Designing a minibinder against a bacterial tRNA methyltransferase

The target is tRNA (cytidine(34)-2'-O)-methyltransferase from Pseudomonadota, an enzyme that methylates ribose at the tRNA wobble position. The site is a largely helical surface, with a hydrophobic patch bordered by polar and charged side chains.

Target sequence: MTIQIALYQPDMPQNVGSIIRTSVAFDYKVHIIMPTGFVFNEQKMRRAGMDYLDRADVVKHKSFEDFQNSEYIKNANRVVLMTTKGAVPLQDFTFQDGDVLLFGRESAGVPDDVHNWSDERVYIPMKQGERSINLAQSVAITAFRAISDLNIRVDI

Starting binder, 68 residues: GEDEEEFQELQNEIFLKAAKALVKLVQEGKISPKEAFEILVEFAMKLQRLFREVFGDDDDFDFFDDDQ

Backbone model:
Amino acid sequence: MTIQIALYQPDMPQNVGSIIRTSVAFDYKVHIIMPTGFVFNEQKMRRAGMDYLDRADVVKHKSFEDFQNSEYIKNANRVVLMTTKGAVPLQDFTFQDGDVLLFGRESAGVPDDVHNWSDERVYIPMKQGERSINLAQSVAITAFRAISDLNIRVDI
Amino acid sequence: GEDEEEFQELQNEIFLKAAKALVKLVQEGKISPKEAFEILVEFAMKLQRLFREVFGDDDDFDFFDDDQ
Repeated sequence: MTIQIALYQPDMPQNVGSIIRTSVAFDYKVHIIMPTGFVFNEQKMRRAGMDYLDRADVVKHKSFEDFQNSEYIKNANRVVLMTTKGAVPLQDFTFQDGDVLLFGRESAGVPDDVHNWSDERVYIPMKQGERSINLAQSVAITAFRAISDLNIRVDI
Repeated sequence: GEDEEEFQELQNEIFLKAAKALVKLVQEGKISPKEAFEILVEFAMKLQRLFREVFGDDDDFDFFDDDQ
């Protein structure tokens, strides 16, 4: 599988933990773009008995600039930003091999320069009057859709 | 707080289990990808509503802090 998930400066450790756990189930790479809104400590997480961390494929980037200049972006098909601003609905979008799916901060999304840098902008449509859904659940839904678009069979 | 984080962590765990089950059903041809997608989006929205019912609406706090 060649879909990758990237988290821009995530704010909530429970969501990051869940996204990493989902990555083992759905077999995707996770990029964490620092700084986080919490103390991210892989050693502390491992000592807490989070055995899935040994199987997960996680890359930390010291900054967005480091992420942009990484081999992962140089080799990517395109960067697809999950956002409601200037975006097409997920039903009208088809993920492609090598796409990197970029998610913003739970509280504040992404800065304008990150938004403008991204190649595509996509949102998950909600019923009228509904609030945004949890970040970890958004990642799982989007990854499910990307796997389906690419006809990838995951070993669950 | 710690209770909110634990509750949200539980919700995320339940959601992942549901997503894995739906992926399996799709791969077995028992449900379409579109049906599975719609179920997951609806479930996520219901979980968010439940979180707000238990811990309160974040808009109430943002309402008072927007000018700060």

Every structure and outcome here is computed rather than measured, so anything said about binding is a prediction.

The binder begins with two helices against the target, followed by an acidic tail. On helix 1, its Asn12 hydrogen-bonds to target Asn15 and Gln137, and its Phe15 rests on target Gln137, Ala140 and Ile141. Helix 2 covers target Leu90, Ile133, Ile141 and Phe144. Each round makes substitutions in the parent, the best binder so far.

Round 1 tries E5N+Q11K+F15H+E42A, and the modelled interface deteriorates sharply, leaving no reliable pose. His15 puts a smaller, polar ring on a mostly hydrophobic surface, and Ala42 cannot keep Glu42's salt bridge to target Lys127. Either could matter, as could the changes beside target Gln14 and Gln137.

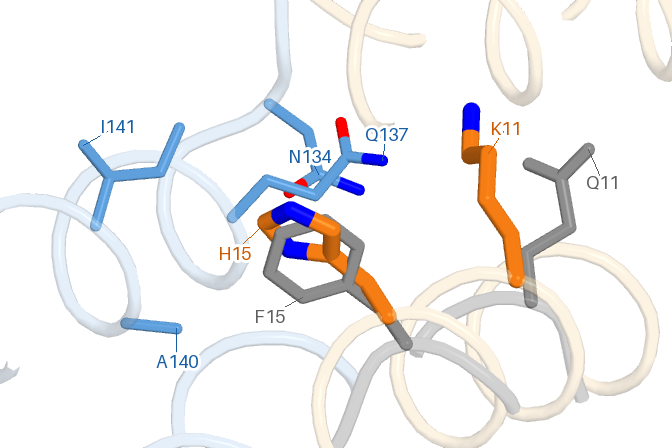
F15H and Q11K, with old side chains in gray, new ones in orange, and target Asn134, Gln137, Ala140 and Ile141 in blue. The close-ups each come from a single predicted structure, whose polar contacts are dashed; the text follows the consensus of the predictions, so the two can differ.

With E5K+R49N in round 2, the modelled interface deteriorates. Lys5 lies against target Gln14 as the glutamate did, but Asn49 only grazes target Glu130, formerly Arg49's salt-bridge partner. Losing that charge pair plausibly outweighs a new hydrogen bond from binder Asn12 to target Ser18.

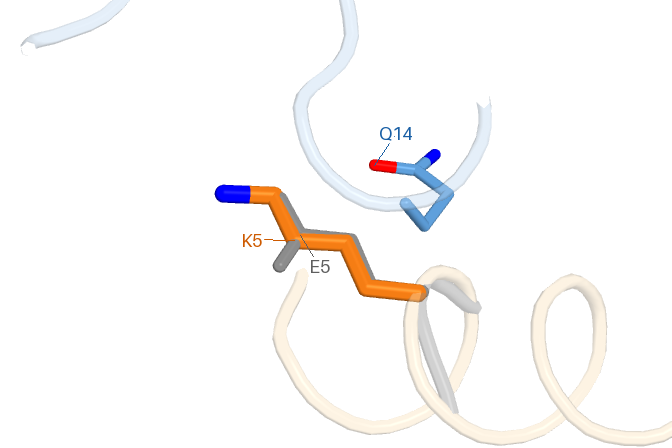
E5K beside target Gln14.

Round 3 brings Q8N+Q27K, and the modelled interface deteriorates so far that the binder cannot be placed with confidence. In the parent, Gln8 hydrogen-bonds to target Gln14, and Gln27 to target Arg153 and the Val154 backbone. Altering both may loosen helix 1 at each end.

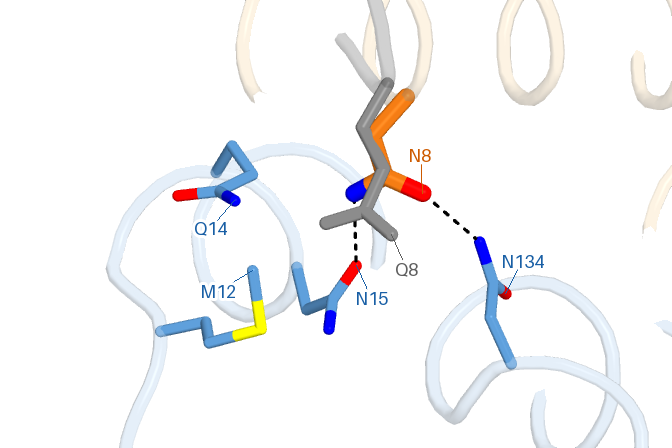
Q8N among target Met12, Gln14, Asn15 and Asn134.

N12M+K20H, in round 4, also makes the modelled interface deteriorate severely, with no dependable pose. Methionine cannot reproduce Asn12's hydrogen bonds to target Asn15 and Gln137, a likely cost, although Lys20 is replaced against target Ala25 at the same time.

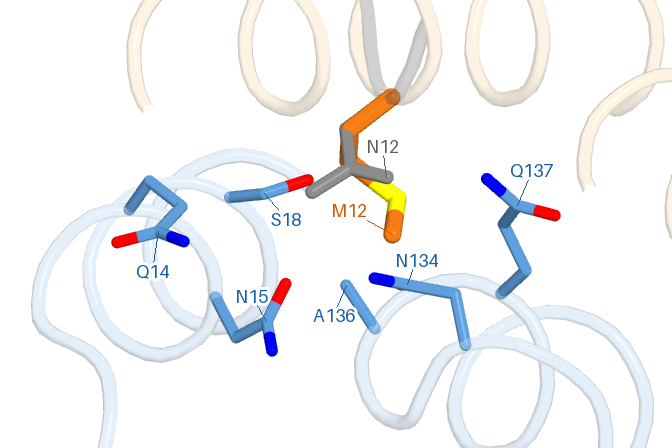
N12M laid onto the parent's pose, near target Asn15, Ser18 and Gln137.

Round 5 combines Q8N+F37Y+L47M+D59I and leaves the modelled interface about level. Asn8 trades the hydrogen bond with target Gln14 for bonds to target Asn15 and Asn134, apparently a fair exchange. Tyr37 keeps the phenylalanine's packing on target Leu90 and Ile141, while Met47 and Ile59 make little or no contact.

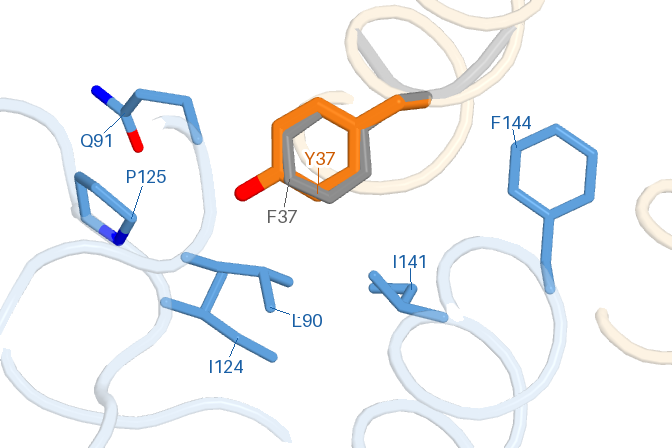
F37Y with target Leu90, Gln91, Ile124 and Ile141.

Round 6 takes just Q8N+F37Y, and the modelled interface deteriorates markedly. Tyr37 packs as before, but Asn8 now only brushes target Met12 and Gln14, and binder Asn12 loses its bond to target Gln137. A frayed polar network may be responsible. The contacts do not explain why including L47M+D59I avoids this.

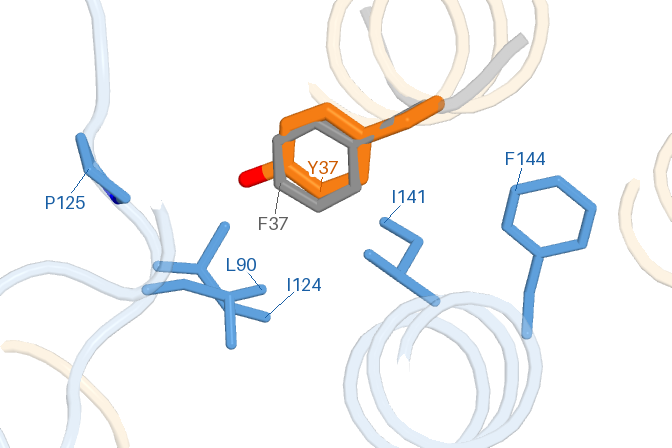
F37Y amid target Leu90, Pro125, Ile141 and Phe144.

Round 7 pairs L22V+F37Y, and the modelled interface improves. Position 22, on helix 1, has no persistent target contact before or after, and Tyr37 still lies on target Leu90 and Ile141. Binder Glu9 gains contact with target Gln14, while binder Leu40 leaves target Phe144. The helices may settle differently, but neither substitution can be credited alone. Both are carried forward in the new parent.

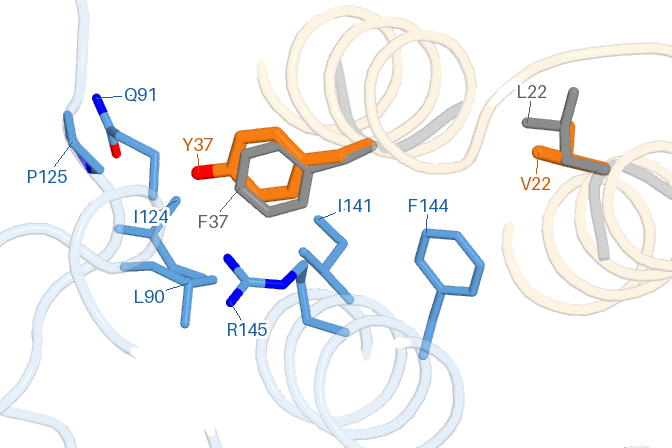
F37Y and L22V, with target Leu90, Ile141, Phe144 and Arg145.

After E5H+Q8L+F15L+Y37V in round 8, the modelled interface deteriorates badly and no trustworthy pose remains. Both aromatic rings on target Ile141 give way to smaller side chains, and Leu8 cannot keep the hydrogen bond to target Gln14. Hydrophobic packing and polar anchoring probably suffer together.

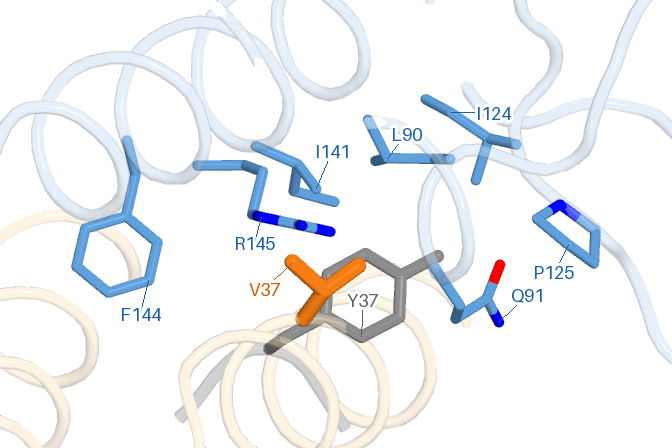
Y37V facing target Leu90, Ile124 and Ile141.

In round 9, N12I+A44H causes a steep deterioration of the modelled interface, leaving the binder's position uncertain. Isoleucine removes Asn12's hydrogen-bonding amide. On helix 2, Ala44 fits against target Ile133 and Gln137, where a histidine ring may be too bulky.

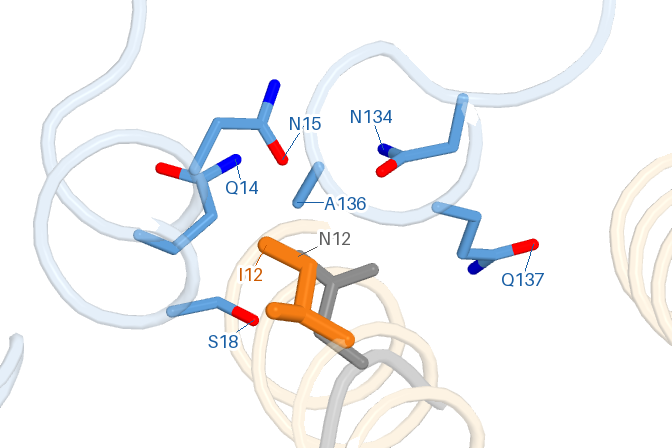
N12I superimposed on the parent's pose, near target Asn15, Ser18 and Gln137.

Round 10 makes Q8T+A36G+D62Y+D66A, and the modelled interface is essentially unchanged. The smaller Thr8 and Gly36 only skim target Gln14 and Phe144, respectively, though binder Val22 and Leu40 now reach that phenylalanine. In the tail, Tyr62 gives up a salt bridge with target Arg131 to lie on target Met12, and Ala66 meets target Ser107. Gains and losses seem to cancel.

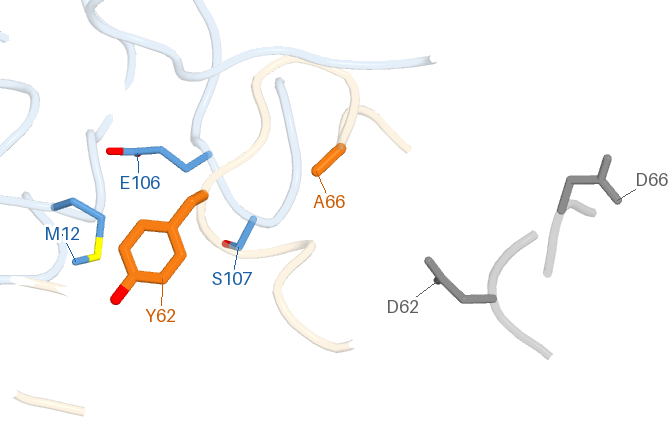
D66A and D62Y near target Met12, Glu106 and Ser107, with the parent laid onto the new pose.

With Q8N+P33V+L47M+D62Y in round 11, the modelled interface again holds steady. Asn8 bonds to target Asn15 and Asn134 instead of Gln14, and Val33 settles on target Phe144 and Ser148, which proline hardly reached. Met47 stays peripheral. Tyr62 touches target Arg131 without the former salt bridge, perhaps offsetting the added packing.

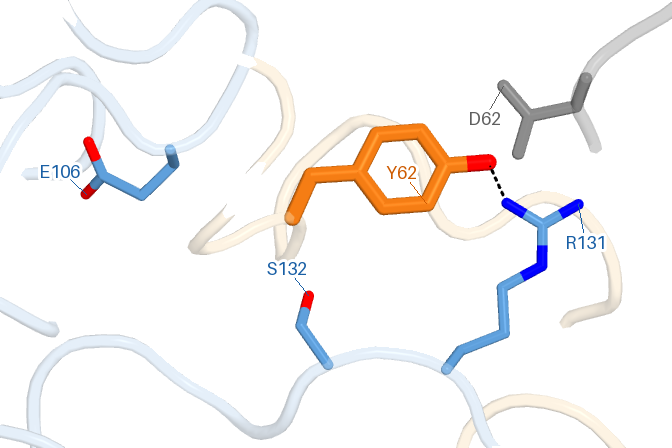
D62Y near target Glu106, Arg131 and Ser132, with the parent laid onto the new pose.

Round 12 introduces E9P+N12K+Q27K+Q48E, and the modelled interface deteriorates drastically, with no credible pose. Proline is likely to distort helix 1 beside target Gln14, while the lysines replace amides bonded to target Asn15, Gln137 and Val154. Their separate costs cannot be resolved.

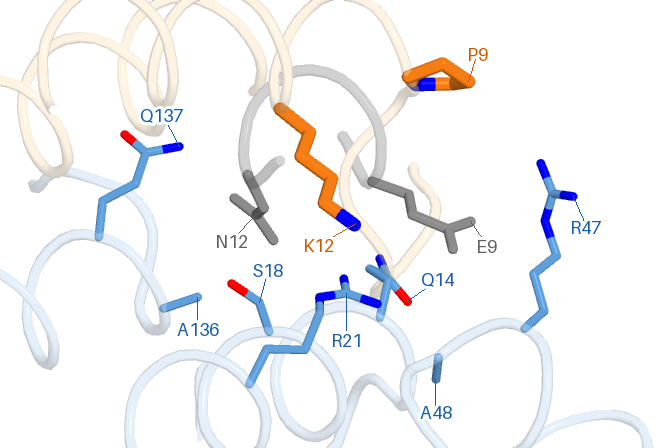
N12K and E9P laid onto the parent's pose, near target Gln14, Ser18, Arg21 and Gln137.

Q8L+P33L+L40Q+Q48M follows in round 13, and the modelled interface deteriorates heavily. Leu33 gains packing on target Phe144 and Ser148, and Met48 on target Asn134. However, Leu8 loses the hydrogen bond to target Gln14, binder Gln27 loses its bond to target Val154, and Gln40 sets a polar amide against target Ile141. The extra packing apparently cannot compensate.

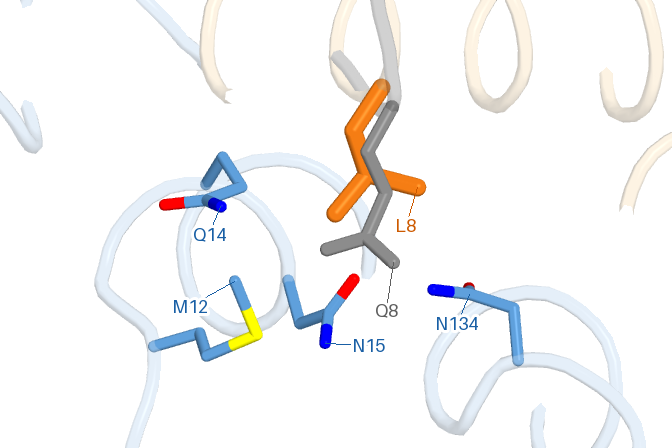
Q8L beside target Met12, Gln14, Asn15 and Asn134.

Round 14 tests L16I+A44G, and the modelled interface deteriorates substantially. Leu16 lay on target Arg21 and Thr22, whereas the beta-branched isoleucine contacts target Ser18. Gly44 almost loses touch with target Ile133 and Gln137, and glycine also tends to destabilize helices. Close fit seems important at one or both positions.

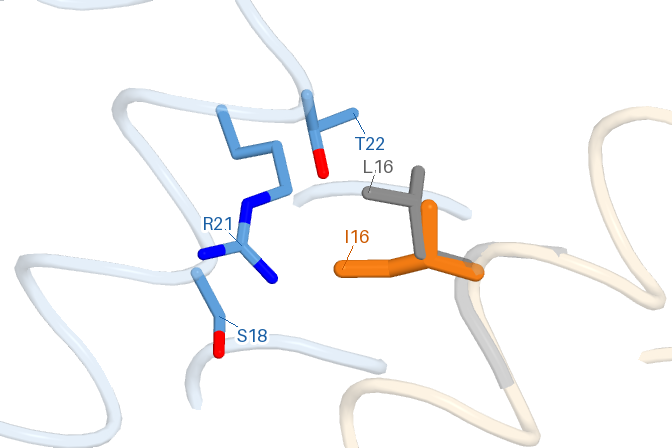
L16I with target Ser18, Arg21 and Thr22.

Q8E+Q48A, in round 15, makes no real difference to the modelled interface. Glu8 keeps the glutamine's packing and hydrogen bond with target Gln14 and adds a bond to target Asn134. Position 48 scarcely reaches target Ser132 either way, which may explain why trimming it is tolerated.

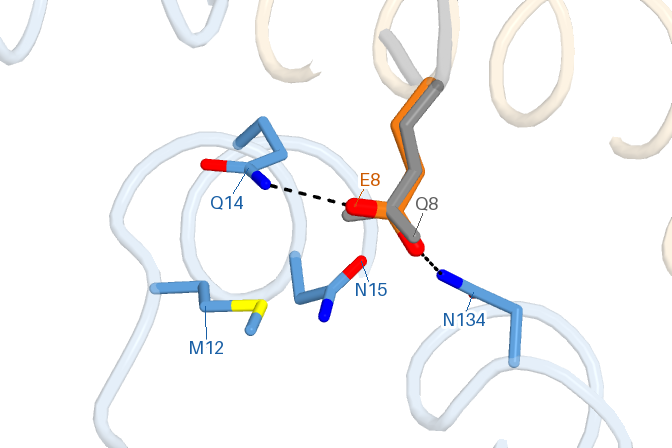
Q8E near target Gln14, Asn15 and Asn134.

Round 16 applies E6L+K20S+Y37A+A44Q, and the modelled interface deteriorates greatly, without a settled pose. Ala37 removes the ring from target Leu90 and Ile141, Ser20 shortens the reach toward target Ala25, and Gln44 may crowd target Ile133. A cavity in one place and excess bulk in another are plausible causes.

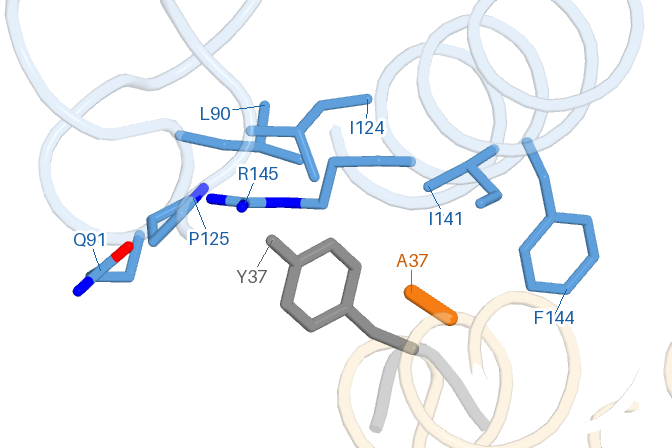
Y37A opposite target Leu90, Ile124 and Ile141.

Under K20L+A44N+R49Y+D62E in round 17, the modelled interface deteriorates severely, and again no placement is reliable. Tyr49 cannot form the salt bridge to target Glu130, and Asn44 brings a larger, polar group toward target Ile133. Both are suspects, though the other substitutions cannot be cleared.

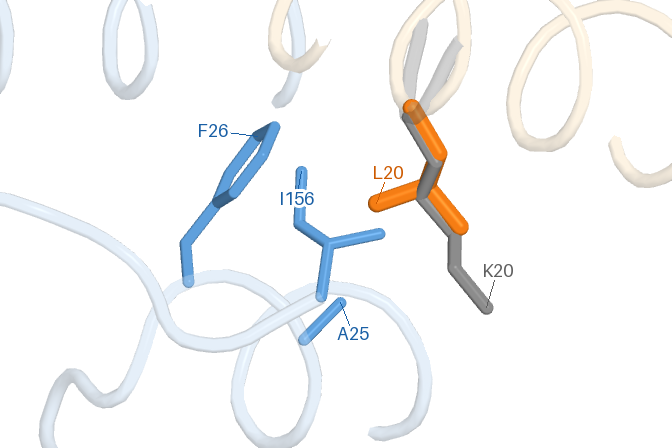
K20L with target Ala25, Phe26 and Ile156.

Round 18 tries E5Q+Q11N+P33F+A36K, and the modelled interface deteriorates sharply. Phe33 spreads over target Phe144, Arg145 and Ser148, but Lys36 loses the alanine's contact with Phe144. Binder Leu40 also leaves target Ile141, and binder Gln8 loses its bond to target Gln14. Added bulk and charge may be displacing helix 2.

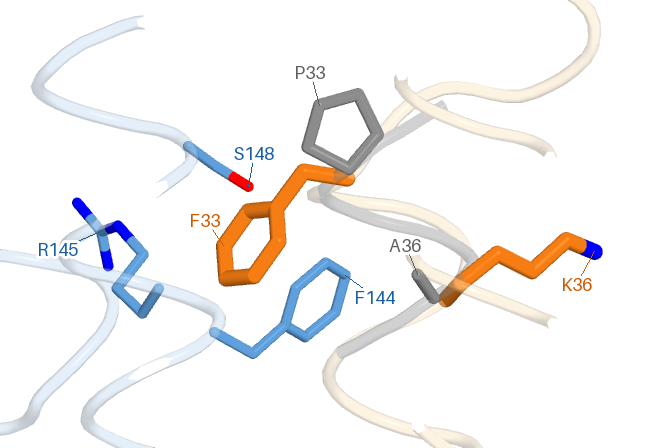
P33F and A36K beside target Phe144, Arg145 and Ser148.

Round 19 combines Q8T+P33V+L47M+F63V, and the modelled interface improves. Thr8 still rests on target Gln14, without the hydrogen bond, Val33 gains packing on target Phe144 and Ser148, and Met47 remains marginal. Phe63 had no stable contact, but Val63 tucks against hydrophobic target Phe103 and Leu135. The other substitutions each appeared in neutral rounds, so tail anchoring is an attractive explanation, although no variant isolates it. All four are kept.

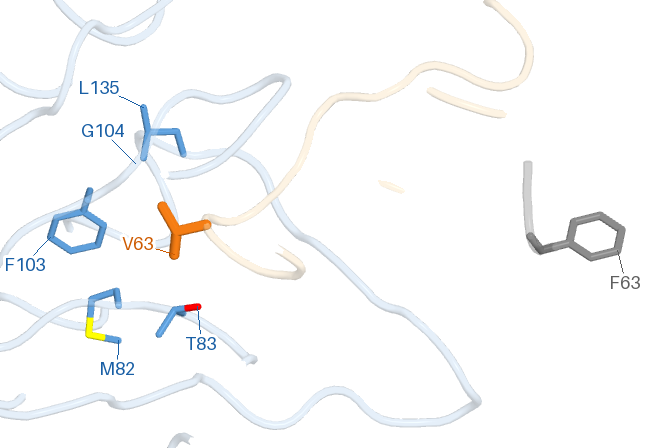
F63V near target Met82, Phe103 and Leu135, with the parent laid onto the new pose.

The best design overall carries Q8T+L22V+P33V+F37Y+L47M+F63V. Its interface is predicted with confidence and improves on the starting one.

Final sequence: GEDEEEFTELQNEIFLKAAKAVVKLVQEGKISVKEAYEILVEFAMKMQRLFREVFGDDDDFDVFDDDQ

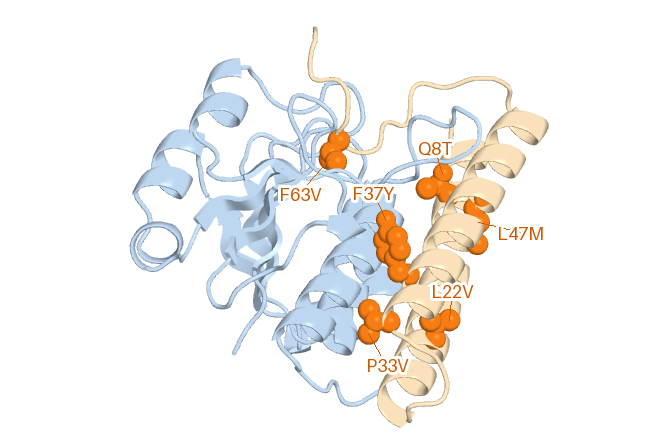
The final complex, with the target pale blue, the binder pale orange and side chains that differ from the start as orange spheres.

The predictions favor a binder that covers the target's hydrophobic patch around Leu90, Ile141 and Phe144 with closely fitting side chains: aromatics at binder positions 15 and 37, leucine at 40, and valines at 23, 26, 33 and 41. Nearby, they favor binder Leu16 on target Arg21 and Thr22, and a small Ala44 on target Ile133. The favored polar anchors are binder Asn12 with target Asn15 and Gln137, binder Gln27 with target Arg153 and Val154, and binder Arg49 with target Glu130. Position 8 accepts several polar side chains, depending on context. In the best model the tail extends the interface, with binder Val63 on target Phe103 and Leu135, Asp66 hydrogen-bonded to target Thr83, and Asp67 paired with target Lys85.

Because substitutions always came in groups, the cautions are inferences too. The predictions favor avoiding replacement of binder Asn12, Gln27, Ala44 or Arg49, smaller side chains at 15 and 37, leucine at 8, proline within helix 1, and polar or charged groups at 36 and 40, where the binder faces the hydrophobic patch.